The target was a bacterial HU family DNA-binding protein: MNKGELVEQVSNWTGLTKKASREAVEAIASVITDTLATGEKVTLVGFGTFKVMQRKARTGRNPQTGQSIQIPAKKVPRFRPGKDLKDRV

The starting design was an 89-residue minibinder: PSKKKLALAALGLFLLAQRLGPKTGKKYGNQFLDTMDKMGLADKEVTRLVEESFEVMEKIKKNPTPERREKLKELNRKMYERVEKLVDQ

A model of the two together, with the target as the first chain:
Amino acid sequence: MNKGELVEQVSNWTGLTKKASREAVEAIASVITDTLATGEKVTLVGFGTFKVMQRKARTGRNPQTGQSIQIPAKKVPRFRPGKDLKDRV
Amino acid sequence: PSKKKLALAALGLFLLAQRLGPKTGKKYGNQFLDTMDKMGLADKEVTRLVEESFEVMEKIKKNPTPERREKLKELNRKMYERVEKLVDQ
């Protein structure tokens, strides 16, 4: 399901116009993105939680040369499924 | 995120959650009203529409007629229109 198909489903389910449904879908995605950018999490009841995790800086190895390389700390977005979602898959 | 994005995201989540039944729908509906209140956009008409939608969701759970589903969609369109005016002022 791509974004256009999702927007059509939202329109059919809610009764909103396709334009309004697109605005709602885009607002949801934008709010999640912006909230994670501040370091805060987003919890959707009955679904799960979006949050930022930090992978610690570490030393790795180049598999081609065997040389030690520095892998810097990195923030990564993560989705943690809630119980209801896990139970349905 | 702007007040408009937050309001439309919370409303969109509520409208979608209506498809998950009255229990989940009411949780998201109350969350939407709380979001509006925290932004200083609490509105008696929005509250009335949300509360009426809770009643219609219960009726749909008992007997999902086309008339009841169309009533809910009508309430959804009215909610969206009212919220849009509130955030555009």

The binder's first helix lay across a largely hydrophobic target surface that included Val10, Trp13, Leu16, Ala27, Ile28, Val31 and Leu44. Its second helix reached target Val45, and its fourth met the stretch from Asn12 to Glu23. All structures were computed, and the effects on binding were judged by a model rather than measured. Each variant was built on the best design so far, the parent, and compared with it.

## Variant 1: positions 15 and 30

Swapping leucine 15 to phenylalanine and asparagine 30 to lysine made the modelled interface deteriorate. In helix 1, Phe15 rested against target Thr14 and Leu16 as the leucine had, adding bulk without new partners. Position 30, in helix 2, had no lasting target contact in either form. The ring may have fitted less well, but neither swap was tested alone.

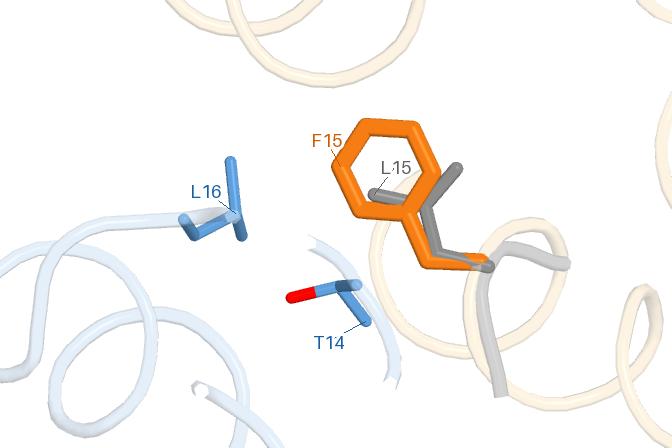
Leucine 15 to phenylalanine beside target Thr14 and Leu16, with the old side chain gray, the new one orange and target residues blue. Each close-up shows one of several predicted models, with close polar atoms joined by dashes; the description keeps to bonds found in a majority of the models.

## Variant 2: positions 54 and 73

With phenylalanine 54 to tyrosine and lysine 73 to glutamine, the design ranked about level with the parent, which was retained. In helix 4, Gln73 preserved the hydrogen bond to the target's Asn12 backbone and the packing against Thr14 and Gly15. This suggested that a long hydrogen-bond donor sufficed without a charge. Position 54, in helix 3, stayed outside the interface.

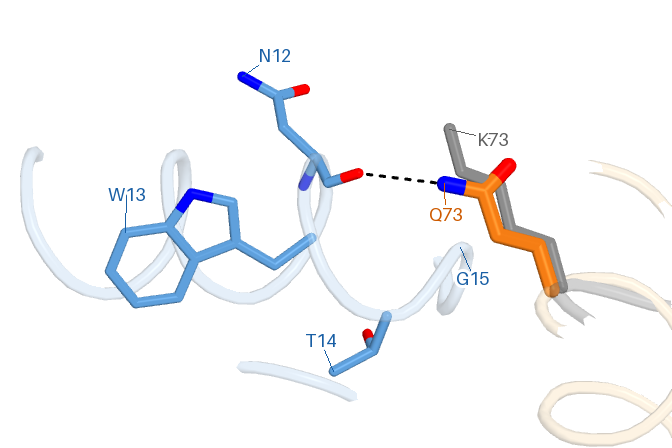
Lysine 73 to glutamine near target Asn12, Thr14 and Gly15.

## Variant 3: positions 13 and 27

Leucine 13 to arginine, paired with lysine 27 to glycine, scored below the parent. Arg13, in helix 1, still met target Ile28 and Leu44, but placing a charge against these hydrophobic residues was probably costly. Gly27 lost a glancing contact with target Val45 and might also have loosened helix 2.

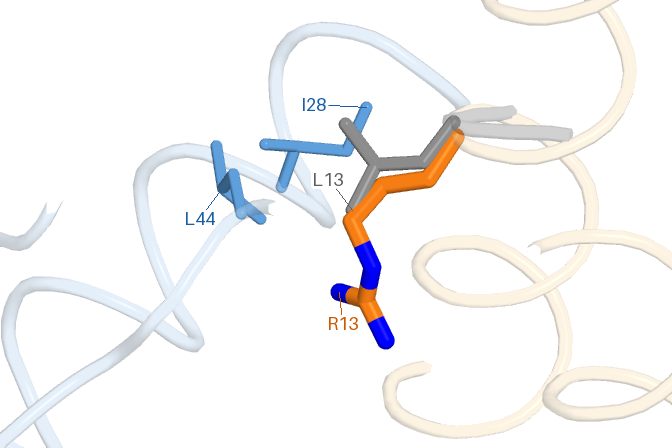
Leucine 13 to arginine against target Ile28 and Leu44.

## Variant 4: position 19

The modelled interface improved on swapping arginine 19 to leucine, and this design became the parent. Both side chains lay against target Trp13 from helix 1. With the partner unchanged, the likely advantage was chemical: leucine offered the indole ring a compact, nonpolar neighbour in place of a flexible, charged one.

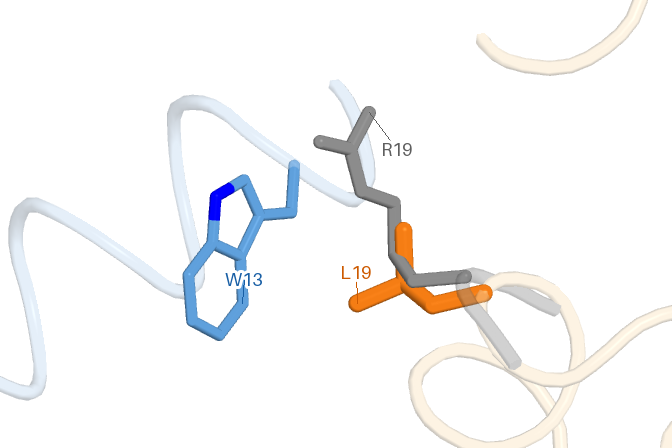
Arginine 19 to leucine beside target Trp13.

## Variant 5: position 13

Changing leucine 13 to phenylalanine ranked lower. The ring kept target Ile28 and Leu44 and also reached Ile32, but binder Ala9 lost its contact with target Ile28. The larger side chain may have propped helix 1 away from the surface, disturbing the neighbouring packing.

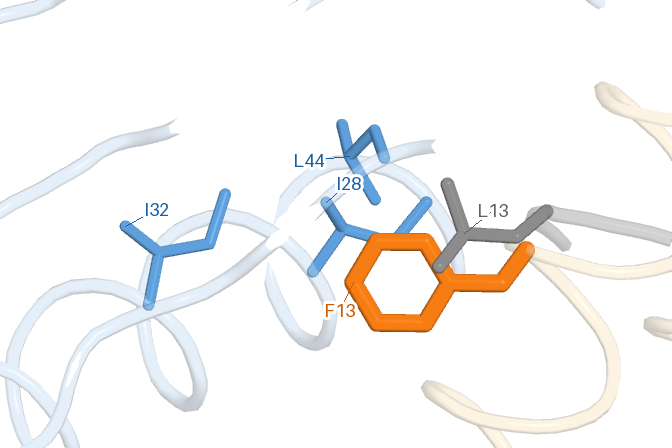
Leucine 13 to phenylalanine among target Ile28, Ile32 and Leu44.

## Variant 6: positions 77 and 80

Arginine 77 to proline plus tyrosine 80 to isoleucine scored far below the parent. Arg77 had hydrogen-bonded to the target's Gly15 backbone, while Tyr80 had covered target Leu16 and Ala20 and bonded to Glu23. The variant could not be placed reliably, so its contacts were unknown. Neither new side chain could donate those bonds, and proline probably distorted helix 4.

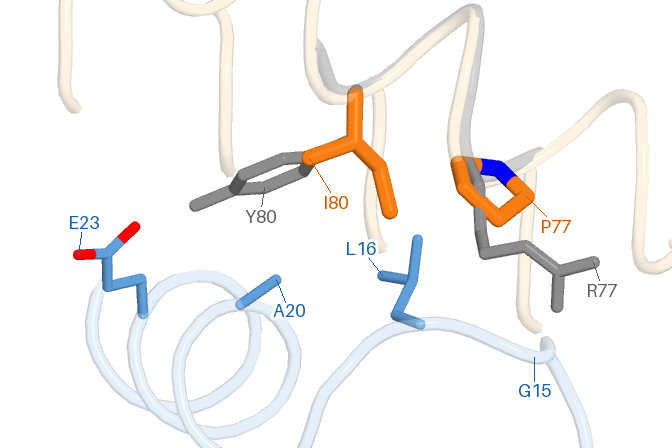
Arginine 77 to proline and tyrosine 80 to isoleucine, overlaid on the earlier design's pose, with target Gly15, Leu16, Ala20 and Glu23.

## Variant 7: position 80

With tyrosine 80 to arginine alone, the modelled interface deteriorated. Arg80 still touched target Leu16 and Ala20, and it formed a salt bridge with Glu23 and a hydrogen bond to the Ala20 backbone. These contacts did not explain the decline. Possibly the flat tyrosine ring covered this patch better than a flexible chain could.

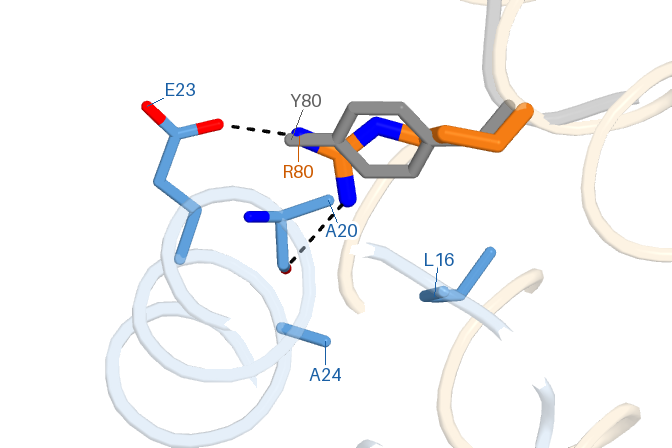
Tyrosine 80 to arginine near target Leu16, Ala20 and Glu23.

## Variant 8: position 76

The single swap of asparagine 76 to arginine ranked far lower. From helix 4, Asn76 had hydrogen-bonded to the target's Thr14 backbone. Arginine bonded to the backbone of both Trp13 and Thr14 and leaned on both residues, while binder Leu15 lost its contact with Thr14. The long side chain seemed to intrude on a space suited to a small amide.

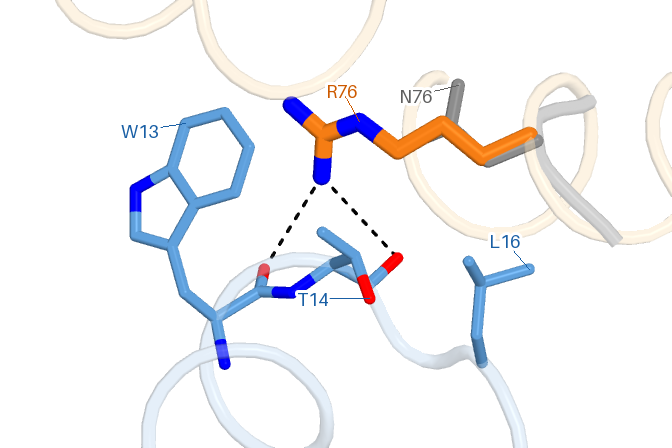
Asparagine 76 to arginine beside target Trp13, Thr14 and Leu16.

## Variant 9: positions 19 and 72

A variant carrying leucine 19 to arginine and leucine 72 to methionine scored below the parent. Arg19 remained against target Trp13, and position 72, in helix 4, made no persistent target contact either way. The result agreed with the preference for leucine seen in variant 4, though the methionine could have contributed.

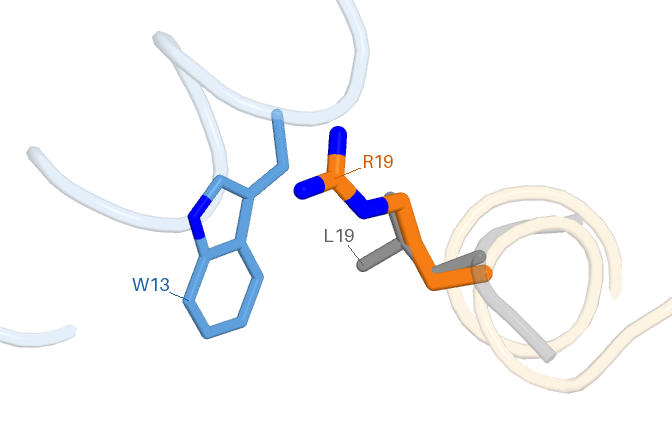
Leucine 19 to arginine next to target Trp13.

## Variant 10: positions 13 and 15

The modelled interface deteriorated sharply with leucine 13 to tyrosine and leucine 15 to tyrosine. Leu13 had sat against target Ile28 and Leu44, and Leu15 against Thr14 and Leu16, but the variant had no dependable docking arrangement. Two bulky rings with polar tips probably fitted these spaces poorly, although the cost could not be divided between them.

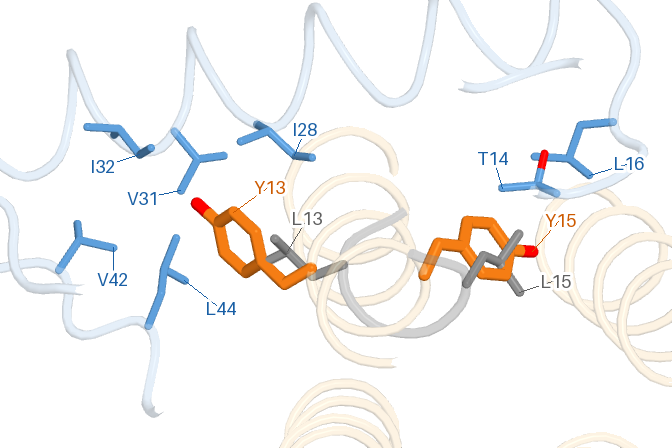
Leucines 13 and 15 to tyrosine, with target residues including Thr14, Leu16, Ile28 and Leu44.

## Variant 11: positions 73 and 76

Lysine 73 to threonine together with asparagine 76 to threonine ranked much lower. The parent's residues had hydrogen-bonded to the target backbone at Asn12 and Thr14, respectively, whereas the variant's placement was uncertain. Threonine may have been too short to reach those partners, and its branching could have weakened helix 4.

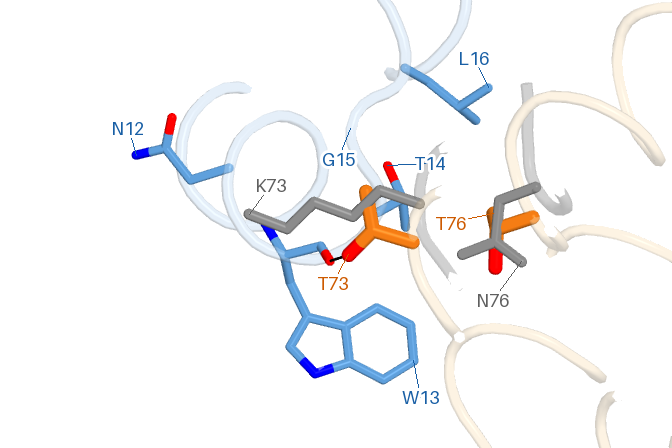
Lysine 73 and asparagine 76 to threonine, alongside target Asn12 through Leu16.

## Variant 12: positions 8 and 73

Swapping leucine 8 to lysine and lysine 73 to tyrosine left the design scoring far below the parent. Leu8, in helix 1, had only grazed target Glu23, Ala24 and Ala27, while Lys8 formed a salt bridge with Glu23. Tyr73 stayed against target Thr14 and Gly15 but lost the Asn12 backbone bond. That loss was a plausible cause, since glutamine had kept the bond and been tolerated, but Lys8 could not be ruled out.

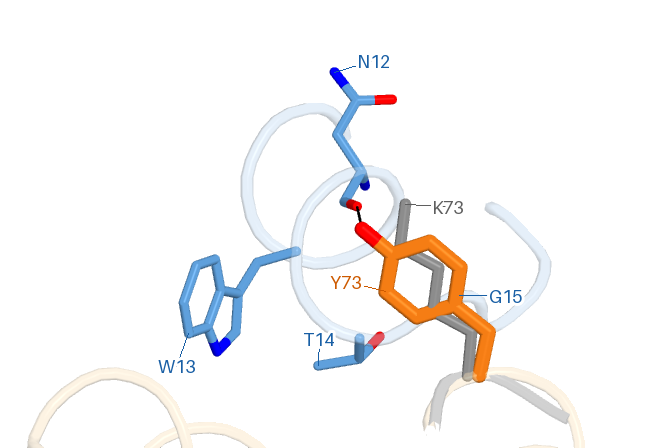
Lysine 73 to tyrosine near target Asn12, Thr14 and Gly15.

## Variant 13: positions 1 and 24

Proline 1 to methionine with threonine 24 to tyrosine ranked higher, and both loop swaps were carried forward. In the parent, Pro1 touched target Val31; Met1 reached Asp34 as well. Thr24 had no regular partner, but Tyr24 lay against target Val45, Gly46 and Asp84, hydrogen-bonding to the aspartate. Binder Lys5 also gained packing against target Ser30 and Val31 and a salt bridge with Asp34. Either swap, or both, may have helped by widening the interface.

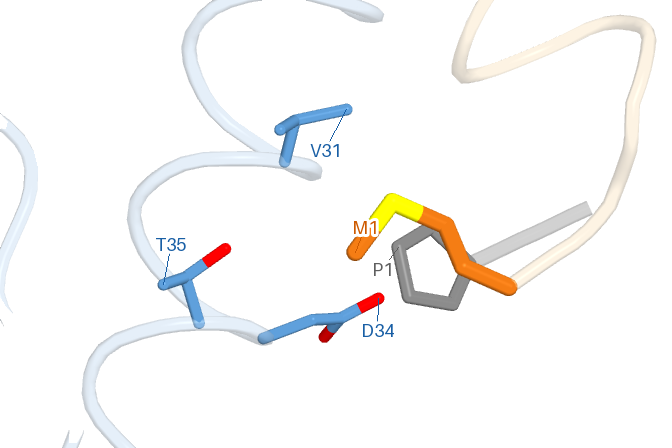
Proline 1 to methionine beside target Val31, Asp34 and Thr35.

## Variant 14: positions 12 and 15

Glycine 12 to leucine and leucine 15 to histidine made the modelled interface deteriorate greatly. In helix 1, Gly12 had only brushed target Ala24 and Ile28, whereas Leu12 pressed against both, plus Val10 and Val25. However, His15 lost target Leu16, and binder Lys5 lost Ala27, Val31 and its Asp34 salt bridge. Leucine may have wedged the helix outward, or histidine may have been too polar for its site.

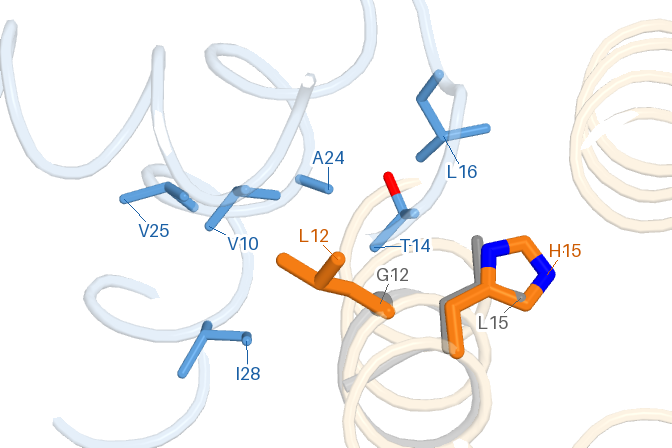
Glycine 12 to leucine and leucine 15 to histidine, with target Val10, Thr14, Leu16, Ala24, Val25 and Ile28.

## Variant 15: positions 5 and 80

The combination of lysine 5 to asparagine and tyrosine 80 to valine ranked far lower. From helix 1, Lys5 had stretched along target Ala27, Ser30 and Val31, hydrogen-bonding to Ser30 and pairing with Asp34. No trustworthy complex emerged for the variant. Both swaps could have hurt: asparagine lacked lysine's reach and charge, and valine lacked the ring and hydroxyl that had engaged target Leu16, Ala20 and Glu23.

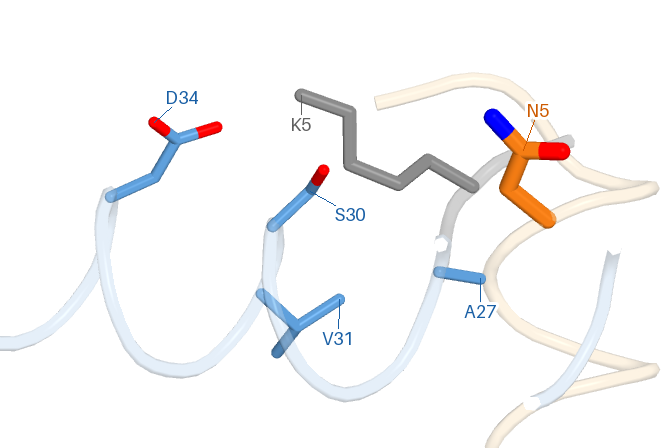
Lysine 5 to asparagine near target Ala27, Ser30, Val31 and Asp34.

## Variant 16: positions 21 and 27

With glycine 21 to methionine and lysine 27 to alanine, the design scored above the parent and replaced it. Met21, in the loop after helix 1, reached target Gly46, where glycine had made no stable contact. Binder Leu20 also settled against target Trp13. Ala27 gave up a faint contact with target Val45 but, unlike the earlier glycine, was well suited to a helix. The added nonpolar packing probably helped, though the swaps were not separated.

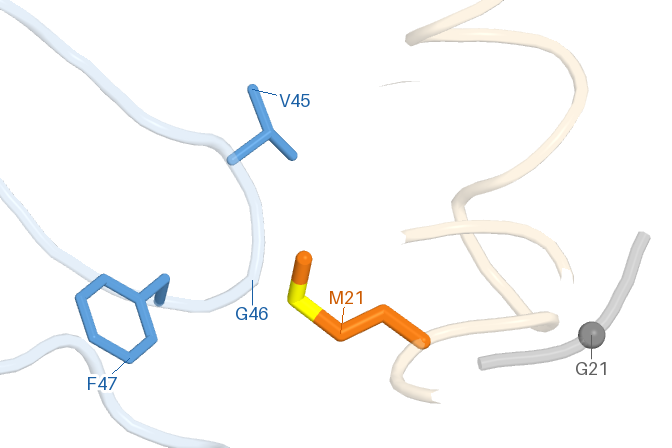
Glycine 21 to methionine near target Val45, Gly46 and Phe47, with the old binder overlaid on the new pose.

## The resulting design

Variant 16 was the best overall and ranked far higher than the start, with a confidently predicted interface. It carried proline 1 to methionine, arginine 19 to leucine, glycine 21 to methionine, threonine 24 to tyrosine and lysine 27 to alanine.

Its sequence was: MSKKKLALAALGLFLLAQLLMPKYGKAYGNQFLDTMDKMGLADKEVTRLVEESFEVMEKIKKNPTPERREKLKELNRKMYERVEKLVDQ

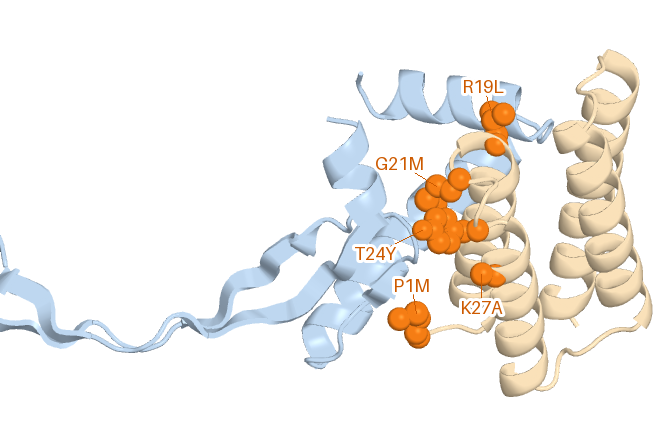
The whole final complex, with the target pale blue, the binder pale orange and side chains that differ from the start as orange spheres.

The predictions favored a closely fitting aliphatic face on binder helix 1: small residues at 9 and 12, leucines at 6, 13 and 15, and Leu16, Leu19 and Leu20 around target Trp13. At the edges, they favored designs with Met1, Met21 and Tyr24 extending the packing, and with Lys5 reaching target Ser30. Several of these residues were never varied, or changed only in pairs.

On helix 4, the predictions favored donors matched to the target backbone: lysine or glutamine at 73, asparagine at 76 and arginine at 77, with Tyr80 covering target Leu16 and Ala20. They disfavored designs with charge or extra bulk at 13, rings at 15, arginine at 19, 76 or 80, proline within helix 4, or shortened polar anchors. Added contacts appeared useful at the rim, but not where they displaced existing packing at the centre.